Nanobody designs against CbpM

The starting design was a 116-residue nanobody (VHH) modelled against a mostly helical surface of the chaperone modulatory protein CbpM from Yersiniaceae. Structures and outcomes alike were computed, and no binding was measured in the lab.

Target sequence: MMNKEITFTLVELCQRVDLSQDELIEIVELGVIVPLQPEQPSWEFDYPALSHLRRARRLRAELDLDWPGIAMALTLLDRVDDLQKENRQLRRQLERFLQTPEAR

Starting nanobody: QVQLQESGGGLVQPGGSLRLSCAASGDISSFVLSGWYRQSPGKQRELVATIVSGVGAFHVYSVKGRFTISRENAKNAWYLQMNSLKPEDTGVYYCHAYSNSRGSSWGQGTQVTVSS

A model of the two together, with the target as the first chain:
Amino acid sequence: MMNKEITFTLVELCQRVDLSQDELIEIVELGVIVPLQPEQPSWEFDYPALSHLRRARRLRAELDLDWPGIAMALTLLDRVDDLQKENRQLRRQLERFLQTPEAR
Amino acid sequence: QVQLQESGGGLVQPGGSLRLSCAASGDISSFVLSGWYRQSPGKQRELVATIVSGVGAFHVYSVKGRFTISRENAKNAWYLQMNSLKPEDTGVYYCHAYSNSRGSSWGQGTQVTVSS
Repeated sequence: MMNKEITFTLVELCQRVDLSQDELIEIVELGVIVPLQPEQPSWEFDYPALSHLRRARRLRAELDLDWPGIAMALTLLDRVDDLQKENRQLRRQLERFLQTPEAR
Repeated sequence: QVQLQESGGGLVQPGGSLRLSCAASGDISSFVLSGWYRQSPGKQRELVATIVSGVGAFHVYSVKGRFTISRENAKNAWYLQMNSLKPEDTGVYYCHAYSNSRGSSWGQGTQVTVSS
């Protein structure tokens, strides 16, 4: 059996997350999820795409934004998380540098 | 579970100003978004402005240049300064907070009425 990763069509994703086809097409066009071969007329998605779609739907309920707003929010929230991690890492490095005795 | 309380709403003539305040019941340092939404009569609630932690402020186009959002971490509060108010700004204004660990919190709303 040459069965690989499970994939989903657009229609199957709609059923899994209770979204309309028009909404899902908009979500893909906004770049919130990316099909495996975006240039193909028949889109297929993997499990990571389904997981990301569920996160986007949950966030829409929490932020009360339209899909363009959610696309921007996801990008910005991920950027904030990255910046916070980098800031903590840099602060630790600076603290170690300031506490390290310097060679004469 | 952080409770949010709005204040500063009221009746104002076109061209006037109001300042809304949102007071949080606890520490706000974890809020990634701290913002304001409004709901005009007959419309869905919409974002007005939000502060994105570590990035800056975002204002929707219809209020850009007239409204300014700010946040004071030491006071567990954020504000919306509304200048050059127009009748179309009339609505219920809600403060909103979001963190990755707790999700969203919403205030109960404060009425802003701009009447000619």

Numbering runs sequentially along each chain, with no antibody scheme. In CDR1 of the nanobody, Val32 lay against target Leu77 and Val80, and Leu33 against target Leu63 and Leu77. In CDR3, Tyr98 met target Leu59, Glu62, Leu63 and Leu77, while Ser104 hydrogen-bonded to the backbone of target Glu62. The framework held an adjoining loop: Tyr37 hydrogen-bonded to the backbone of target Leu63, Arg45 formed a salt bridge with target Asp64, Trp106 rested against that aspartate, and Leu47 touched target Leu65. Each candidate carried mutations in the nanobody and was compared with the parent, meaning the best design up to then.

The first candidate, S53T, Y98T and G103L, scored below the starting design and could not be placed reliably on the target. Ser53 and Gly103 had been marginal to the interface, whereas Tyr98 had spanned target Leu59, Glu62, Leu63 and Leu77. Threonine is too short to cover the same surface, which makes Y98T the likeliest cause, though it was not tested alone.

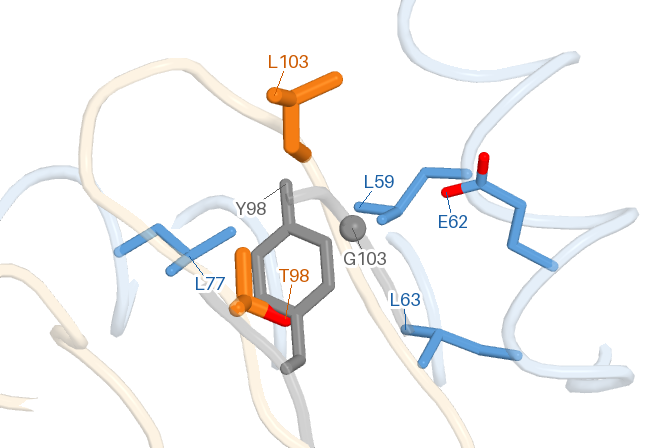
Y98T and G103L near target Leu59, Glu62, Leu63 and Leu77, with old side chains in gray, new ones in orange and target residues in blue. Only one of the repeated predictions is pictured each time, with dashes for its possible hydrogen bonds; the discussion ignores those that don't recur across predictions.

With L33Y, S53R, F58V and G103H, the modelled interface deteriorated, and no dependable binding mode emerged. Leu33 had sat against target Leu63 and Leu77, where a tyrosine hydroxyl might lack a polar partner. Arginine also added bulk and charge where Ser53 had skimmed target Val80 and Gln84. The effects could not be separated.

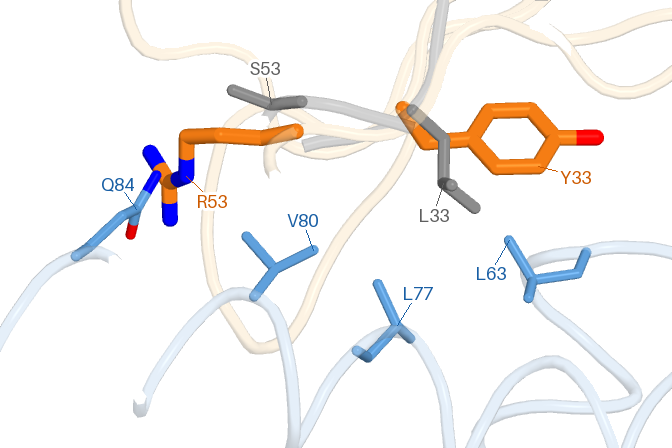
L33Y and S53R overlaid on the parent's pose, with target Leu63, Leu77, Val80 and Gln84.

The combination L33F, Y98W and G103I scored far above the starting design and became the parent. Phe33 kept the contacts with target Leu63 and Leu77 and also reached Ala73, suggesting that the larger nonpolar ring filled this patch more completely. Trp98 covered the same residues as the tyrosine and added a hydrogen bond to target Glu62. The nanobody's His96 came against target Leu63, while Ile103 made no consistent contact. This candidate alone could not show which mutation mattered.

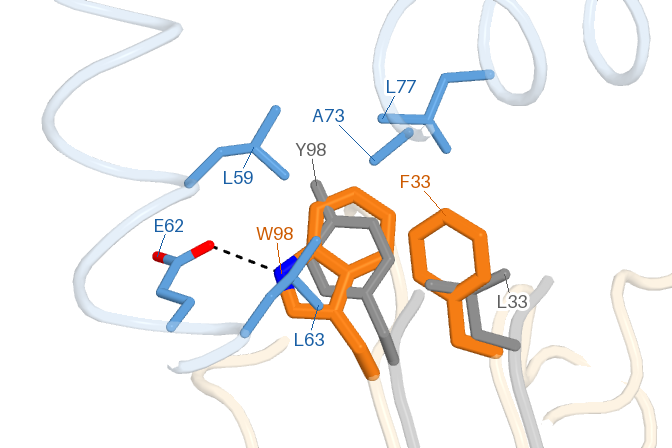
Y98W and L33F among target Leu59, Glu62, Leu63, Ala73 and Leu77.

V55W, H96N, W98M and S104N together fell far below the new parent, leaving the complex poorly defined. His96, Trp98 and Ser104 had each hydrogen-bonded to target Glu62, so much of the hold on that residue was altered at once. Methionine also gave up the broad aromatic face that had covered the neighboring target leucines.

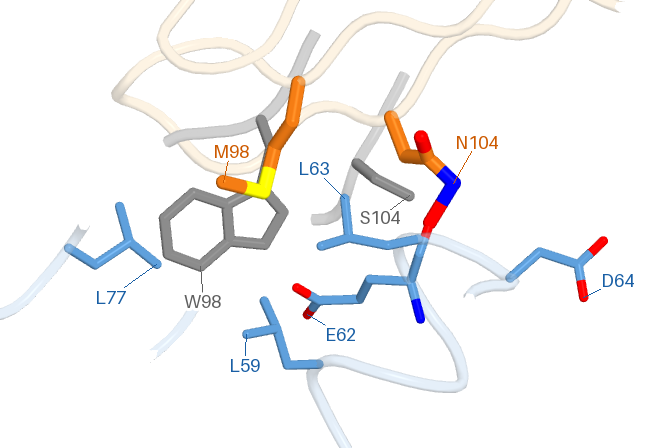
W98M and S104N with target Leu59, Glu62, Leu63, Asp64 and Leu77.

Next came G54T, F58Y, H96W and N100D, and the modelled interface deteriorated sharply, with no trustworthy placement. His96 had bonded to the backbone of target Glu62 and touched Leu63, in a space that tryptophan might overfill. Phe58, by now resting on target Leu76, also gained a hydroxyl beside a nonpolar partner. Either could have contributed.

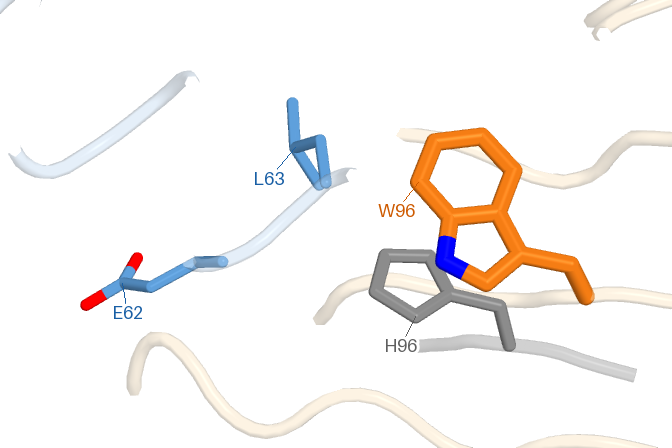
H96W beside target Glu62 and Leu63.

S104Y on its own scored far below the parent. Ser104 had fitted closely against target Glu62 and hydrogen-bonded to its backbone. Tyrosine retains a hydroxyl but carries it much farther out, on a bulky ring, so it probably could neither make that bond nor fit the space. The prediction no longer settled on a pose.

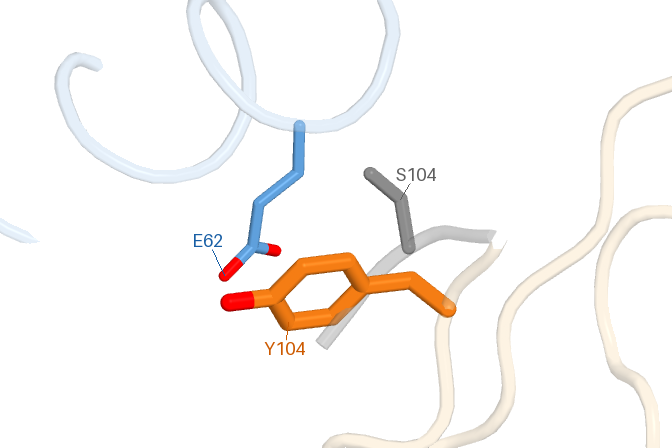
S104Y overlaid on the parent's pose, next to target Glu62.

The reversion W98Y improved the modelled interface and was carried forward. Tyr98 still covered target Leu59, Glu62, Leu63 and Leu77. The tryptophan's hydrogen bond disappeared, as did the contact between His96 and target Leu63, but Ser104 gained further hydrogen bonds to target Glu62. The smaller ring may have let CDR3 seat more favorably. Since the new parent differed from the start only by L33F and G103I, the earlier gain had not required tryptophan.

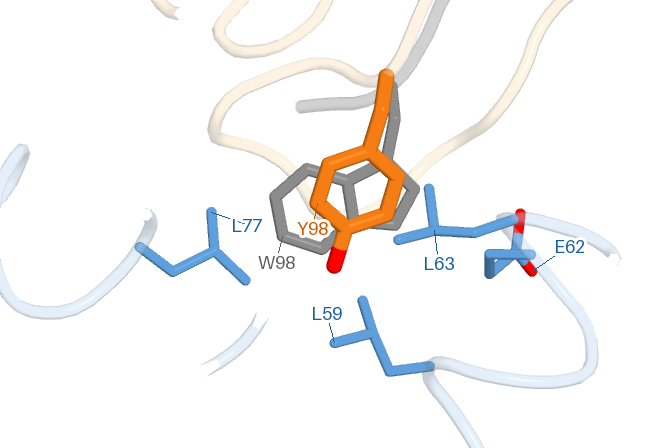
W98Y with target Leu59, Glu62, Leu63 and Leu77.

A candidate carrying only V52S scored far lower, and its position on the target became uncertain. Val52 in CDR2 had rested against target Leu76. Serine is smaller and polar, so the loss suggests that this modest hydrophobic contact mattered, or that the valine helped to shape the loop.

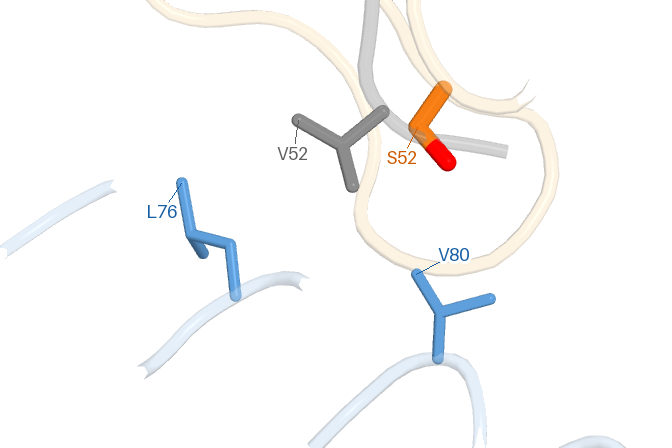
V52S overlaid on the parent's pose, near target Leu76 and Val80.

Combining V52F, S53Y and S104H caused a steep deterioration and gave no reliable complex. Large rings replaced Val52, which had touched target Leu76, and Ser53, which had grazed target Val80, possibly crowding CDR2. Histidine also removed the serine hydroxyl beside target Glu62, at a position that had already rejected one ring.

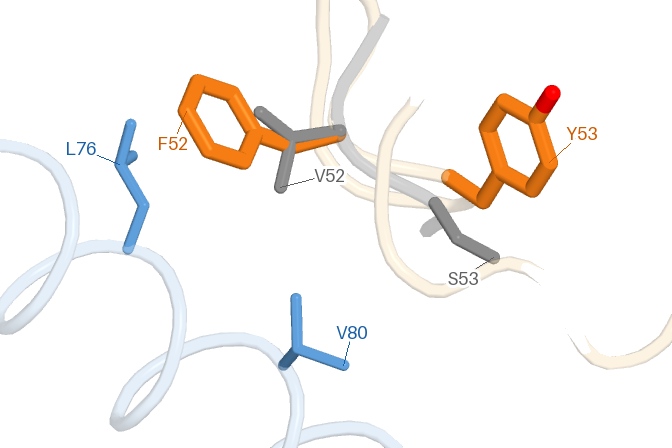
V52F and S53Y overlaid on the parent's pose, with target Leu76 and Val80.

F58I scored about level with the parent and was not kept. Isoleucine lay against target Leu76 just as phenylalanine had. This contact apparently needed no aromatic ring, since a branched hydrocarbon served about as well.

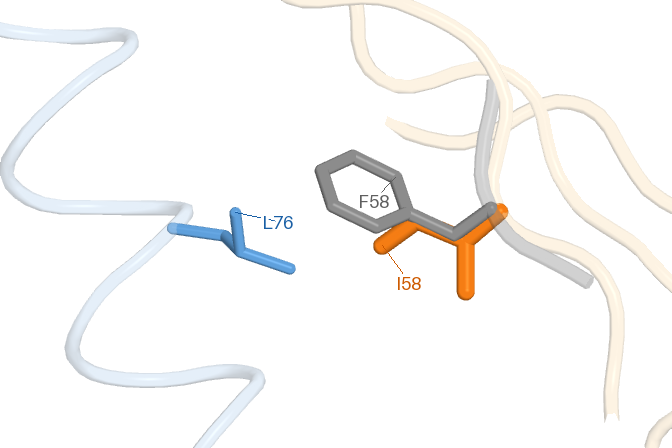
F58I beside target Leu76.

At the same position, F58Y scored far below the parent, and the nanobody lost its well-defined placement. The only addition was a hydroxyl on the ring that had touched target Leu76. Taken with the isoleucine result, this suggested a site intolerant of the added polarity or length. It also showed that F58Y could have been enough to account for the loss in the earlier combination containing it.

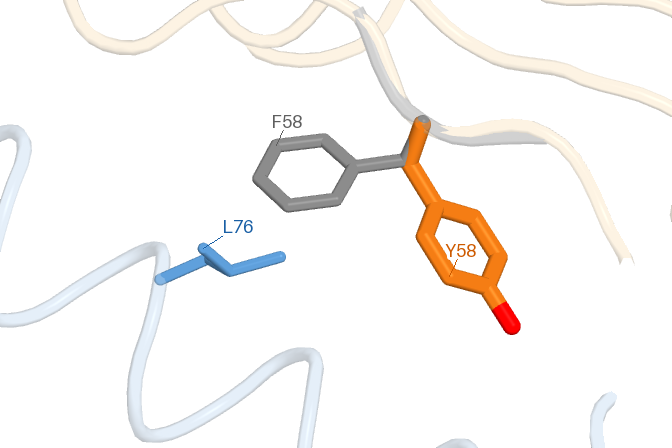
F58Y overlaid on the parent's pose, beside target Leu76.

The modelled interface deteriorated greatly with V32I, V52I and S53F, and no clear pose remained. Val32 had met target Leu77 and Val80, and Val52 target Leu76. Isoleucine preserves their chemistry and adds only one carbon, so the old contacts offer little explanation. Tight space at position 52 or the new ring at 53 might have been responsible.

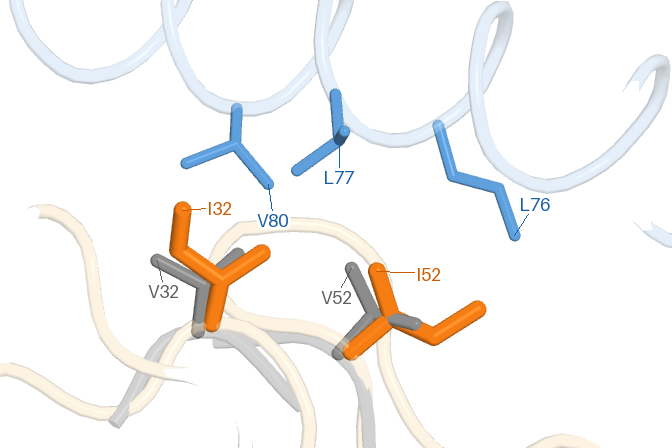
V32I and V52I overlaid on the parent's pose, with target Leu76, Leu77 and Val80.

F33L, V55A and F58R produced a score far below the parent's, without a credible placement. Returning to leucine gave up the ring that had reached target Ala73, alanine shortened a side chain at the fringe of the target helix, and arginine put a charge where Phe58 had met target Leu76. Each plausibly reduced hydrophobic contact.

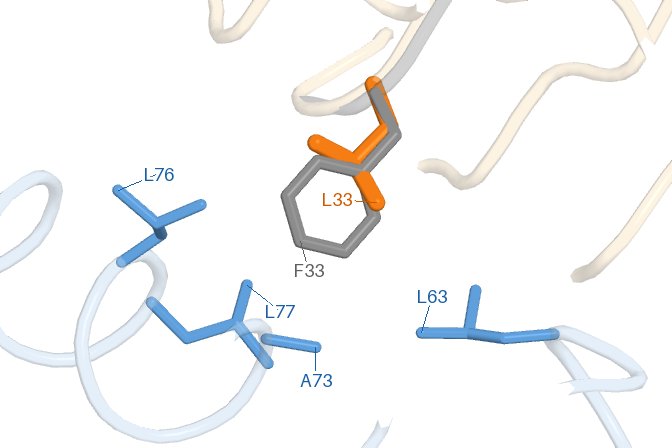
F33L overlaid on the parent's pose, among target Leu63, Ala73, Leu76 and Leu77.

When H96R was tried alone, the modelled interface deteriorated severely and the pose became unreliable. His96 had hydrogen-bonded to the backbone of target Glu62. Although arginine might seem a natural partner for a glutamate, that bond was to the main chain, and it probably depended on histidine's particular reach and shape.

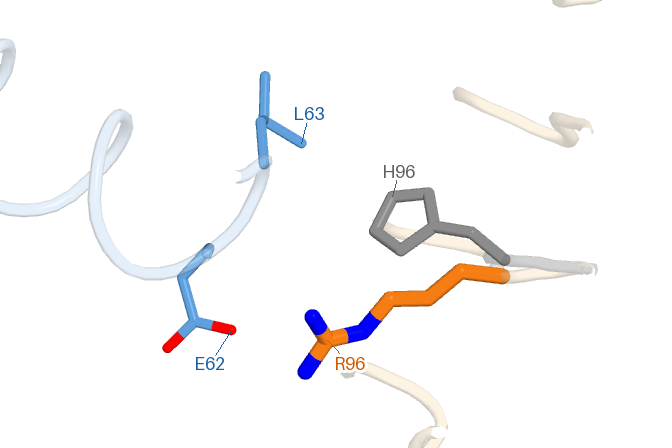
H96R overlaid on the parent's pose, near target Glu62 and Leu63.

The candidate with F33L, S53N and I103G landed far below the parent and could not be positioned with confidence. It amounted to the starting design plus S53N. Ser53 and Ile103 had only brushed target Val80 and Glu62, respectively, so losing the Phe33 ring from target Leu63, Ala73 and Leu77 was a plausible cause. An effect of the asparagine could not be excluded.

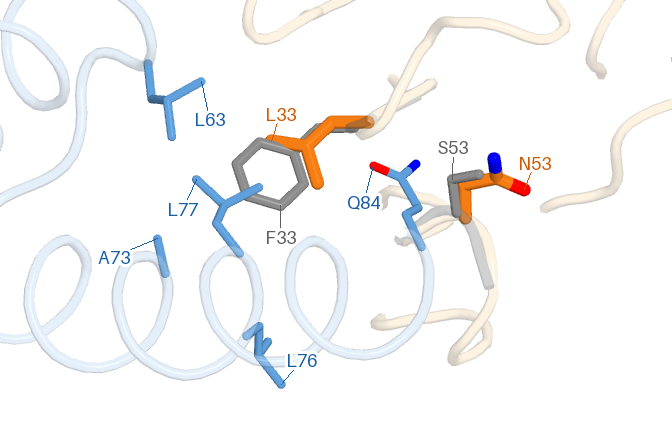
F33L and S53N with target Leu63, Ala73, Leu76, Leu77 and Gln84.

V32Q, G54L, V55I and I103G together scored above the parent, and all were carried forward. Gln32 kept the contacts with target Leu77 and Val80, while its amide reached a hydrogen bond with Asp81. Leu54 lay against target Leu83 and Gln84, where glycine had hardly made contact, and Ile55 settled onto target Arg79 and Val80. Phe33 additionally met target Leu76, and Asn100 bonded to target Asp81. Gly103 remained peripheral. Fuller coverage of the target helix probably explained the gain, although no single mutation could be credited.

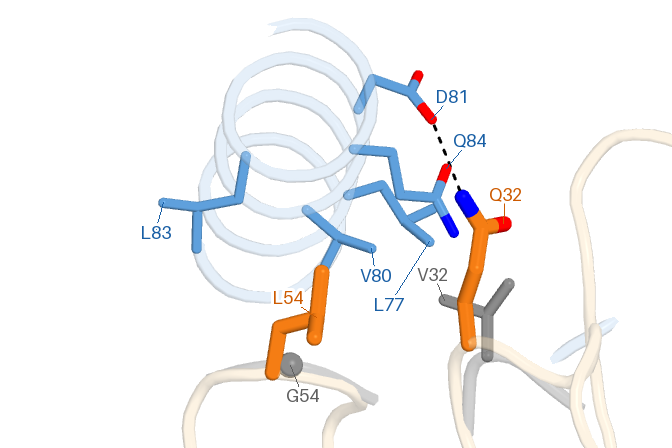
V32Q and G54L along target Leu77, Val80, Asp81, Leu83 and Gln84.

On this new parent, Y98D brought a large deterioration, with no convincing binding mode. Aspartate removed the ring covering target Leu59, Leu63 and Leu77 and introduced a negative charge near target Glu62. Lost hydrophobic burial and charge repulsion were both likely contributors.

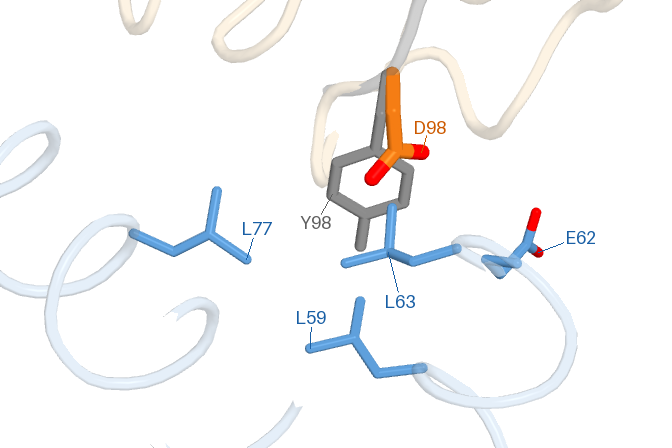
Y98D overlaid on the parent's pose, with target Leu59, Glu62, Leu63 and Leu77.

V52G, Y98W and S104N scored far below the parent and left the pose unresolved. Glycine removed the side chain that had met target Leu76, and asparagine replaced the serine bonded to target Glu62. Both positions had been sensitive to single mutations. Tryptophan at 98 had been compatible with a well-defined complex before, so it was the weaker suspect.

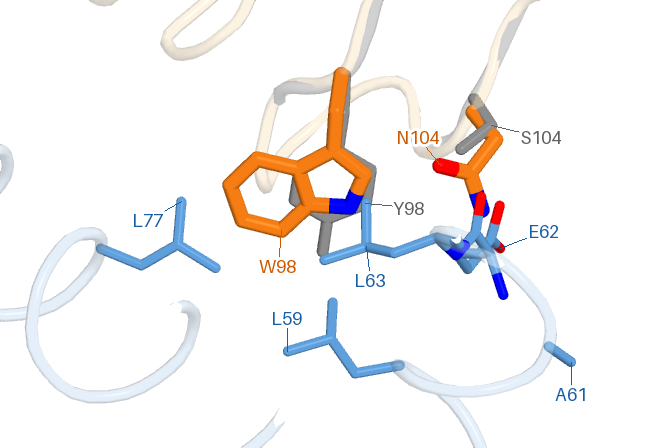
Y98W and S104N overlaid on the parent's pose, with target Leu59, Ala61, Glu62, Leu63 and Leu77.

With S53P, L54M, N100K and S104H, the modelled interface deteriorated markedly and no placement was dependable. The mutations disturbed the hydrogen bonds from Ser104 to target Glu62 and from Asn100 to target Asp81, and changed the leucine lying against target Leu83 and Gln84. Proline may also have distorted CDR2. Any attraction between lysine and the target aspartate was evidently insufficient to compensate.

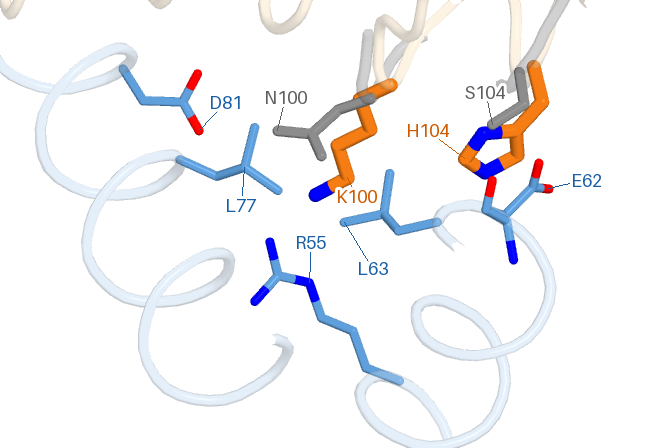
S104H and N100K overlaid on the parent's pose, with target Arg55, Glu62, Leu63, Leu77 and Asp81.

The best design overall was the candidate that introduced V32Q, G54L, V55I and I103G. It scored far above the starting design and had a confidently predicted interface. With positions 98 and 103 back at their original residues, its net mutations were V32Q, L33F, G54L and V55I.

Final nanobody: QVQLQESGGGLVQPGGSLRLSCAASGDISSFQFSGWYRQSPGKQRELVATIVSLIGAFHVYSVKGRFTISRENAKNAWYLQMNSLKPEDTGVYYCHAYSNSRGSSWGQGTQVTVSS

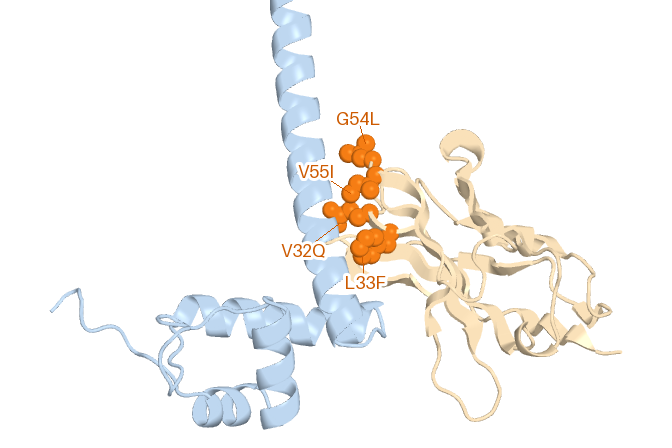
The whole final complex, with the target in pale blue, the nanobody in pale orange and side chains that differ from the start as orange spheres.

For this target, the predictions favor aromatic cover over the patch formed by its Leu59, Leu63, Ala73, Leu76 and Leu77, supplied by the nanobody's Phe33 and by Tyr98 in preference to tryptophan. They favor Ser104 and His96 for close hydrogen bonding to target Glu62, and Val52 against target Leu76. Farther along that helix, Leu54 and Ile55 provide nonpolar contact while Gln32 and Asn100 offer amides to target Asp81, an arrangement supported only as a group. Framework Tyr37, Arg45, Leu47 and Trp106 held the target's Leu63 to Leu65 stretch in both the starting and final models but were never varied.

The changes to avoid for predicted binding are a bulky residue at nanobody position 104, arginine at 96, a small polar residue at 52, an acid at 98, and tyrosine at 58, where phenylalanine and isoleucine both served. Every candidate that replaced Ser53 also scored lower, but always alongside other mutations, so the preference there remains uncertain.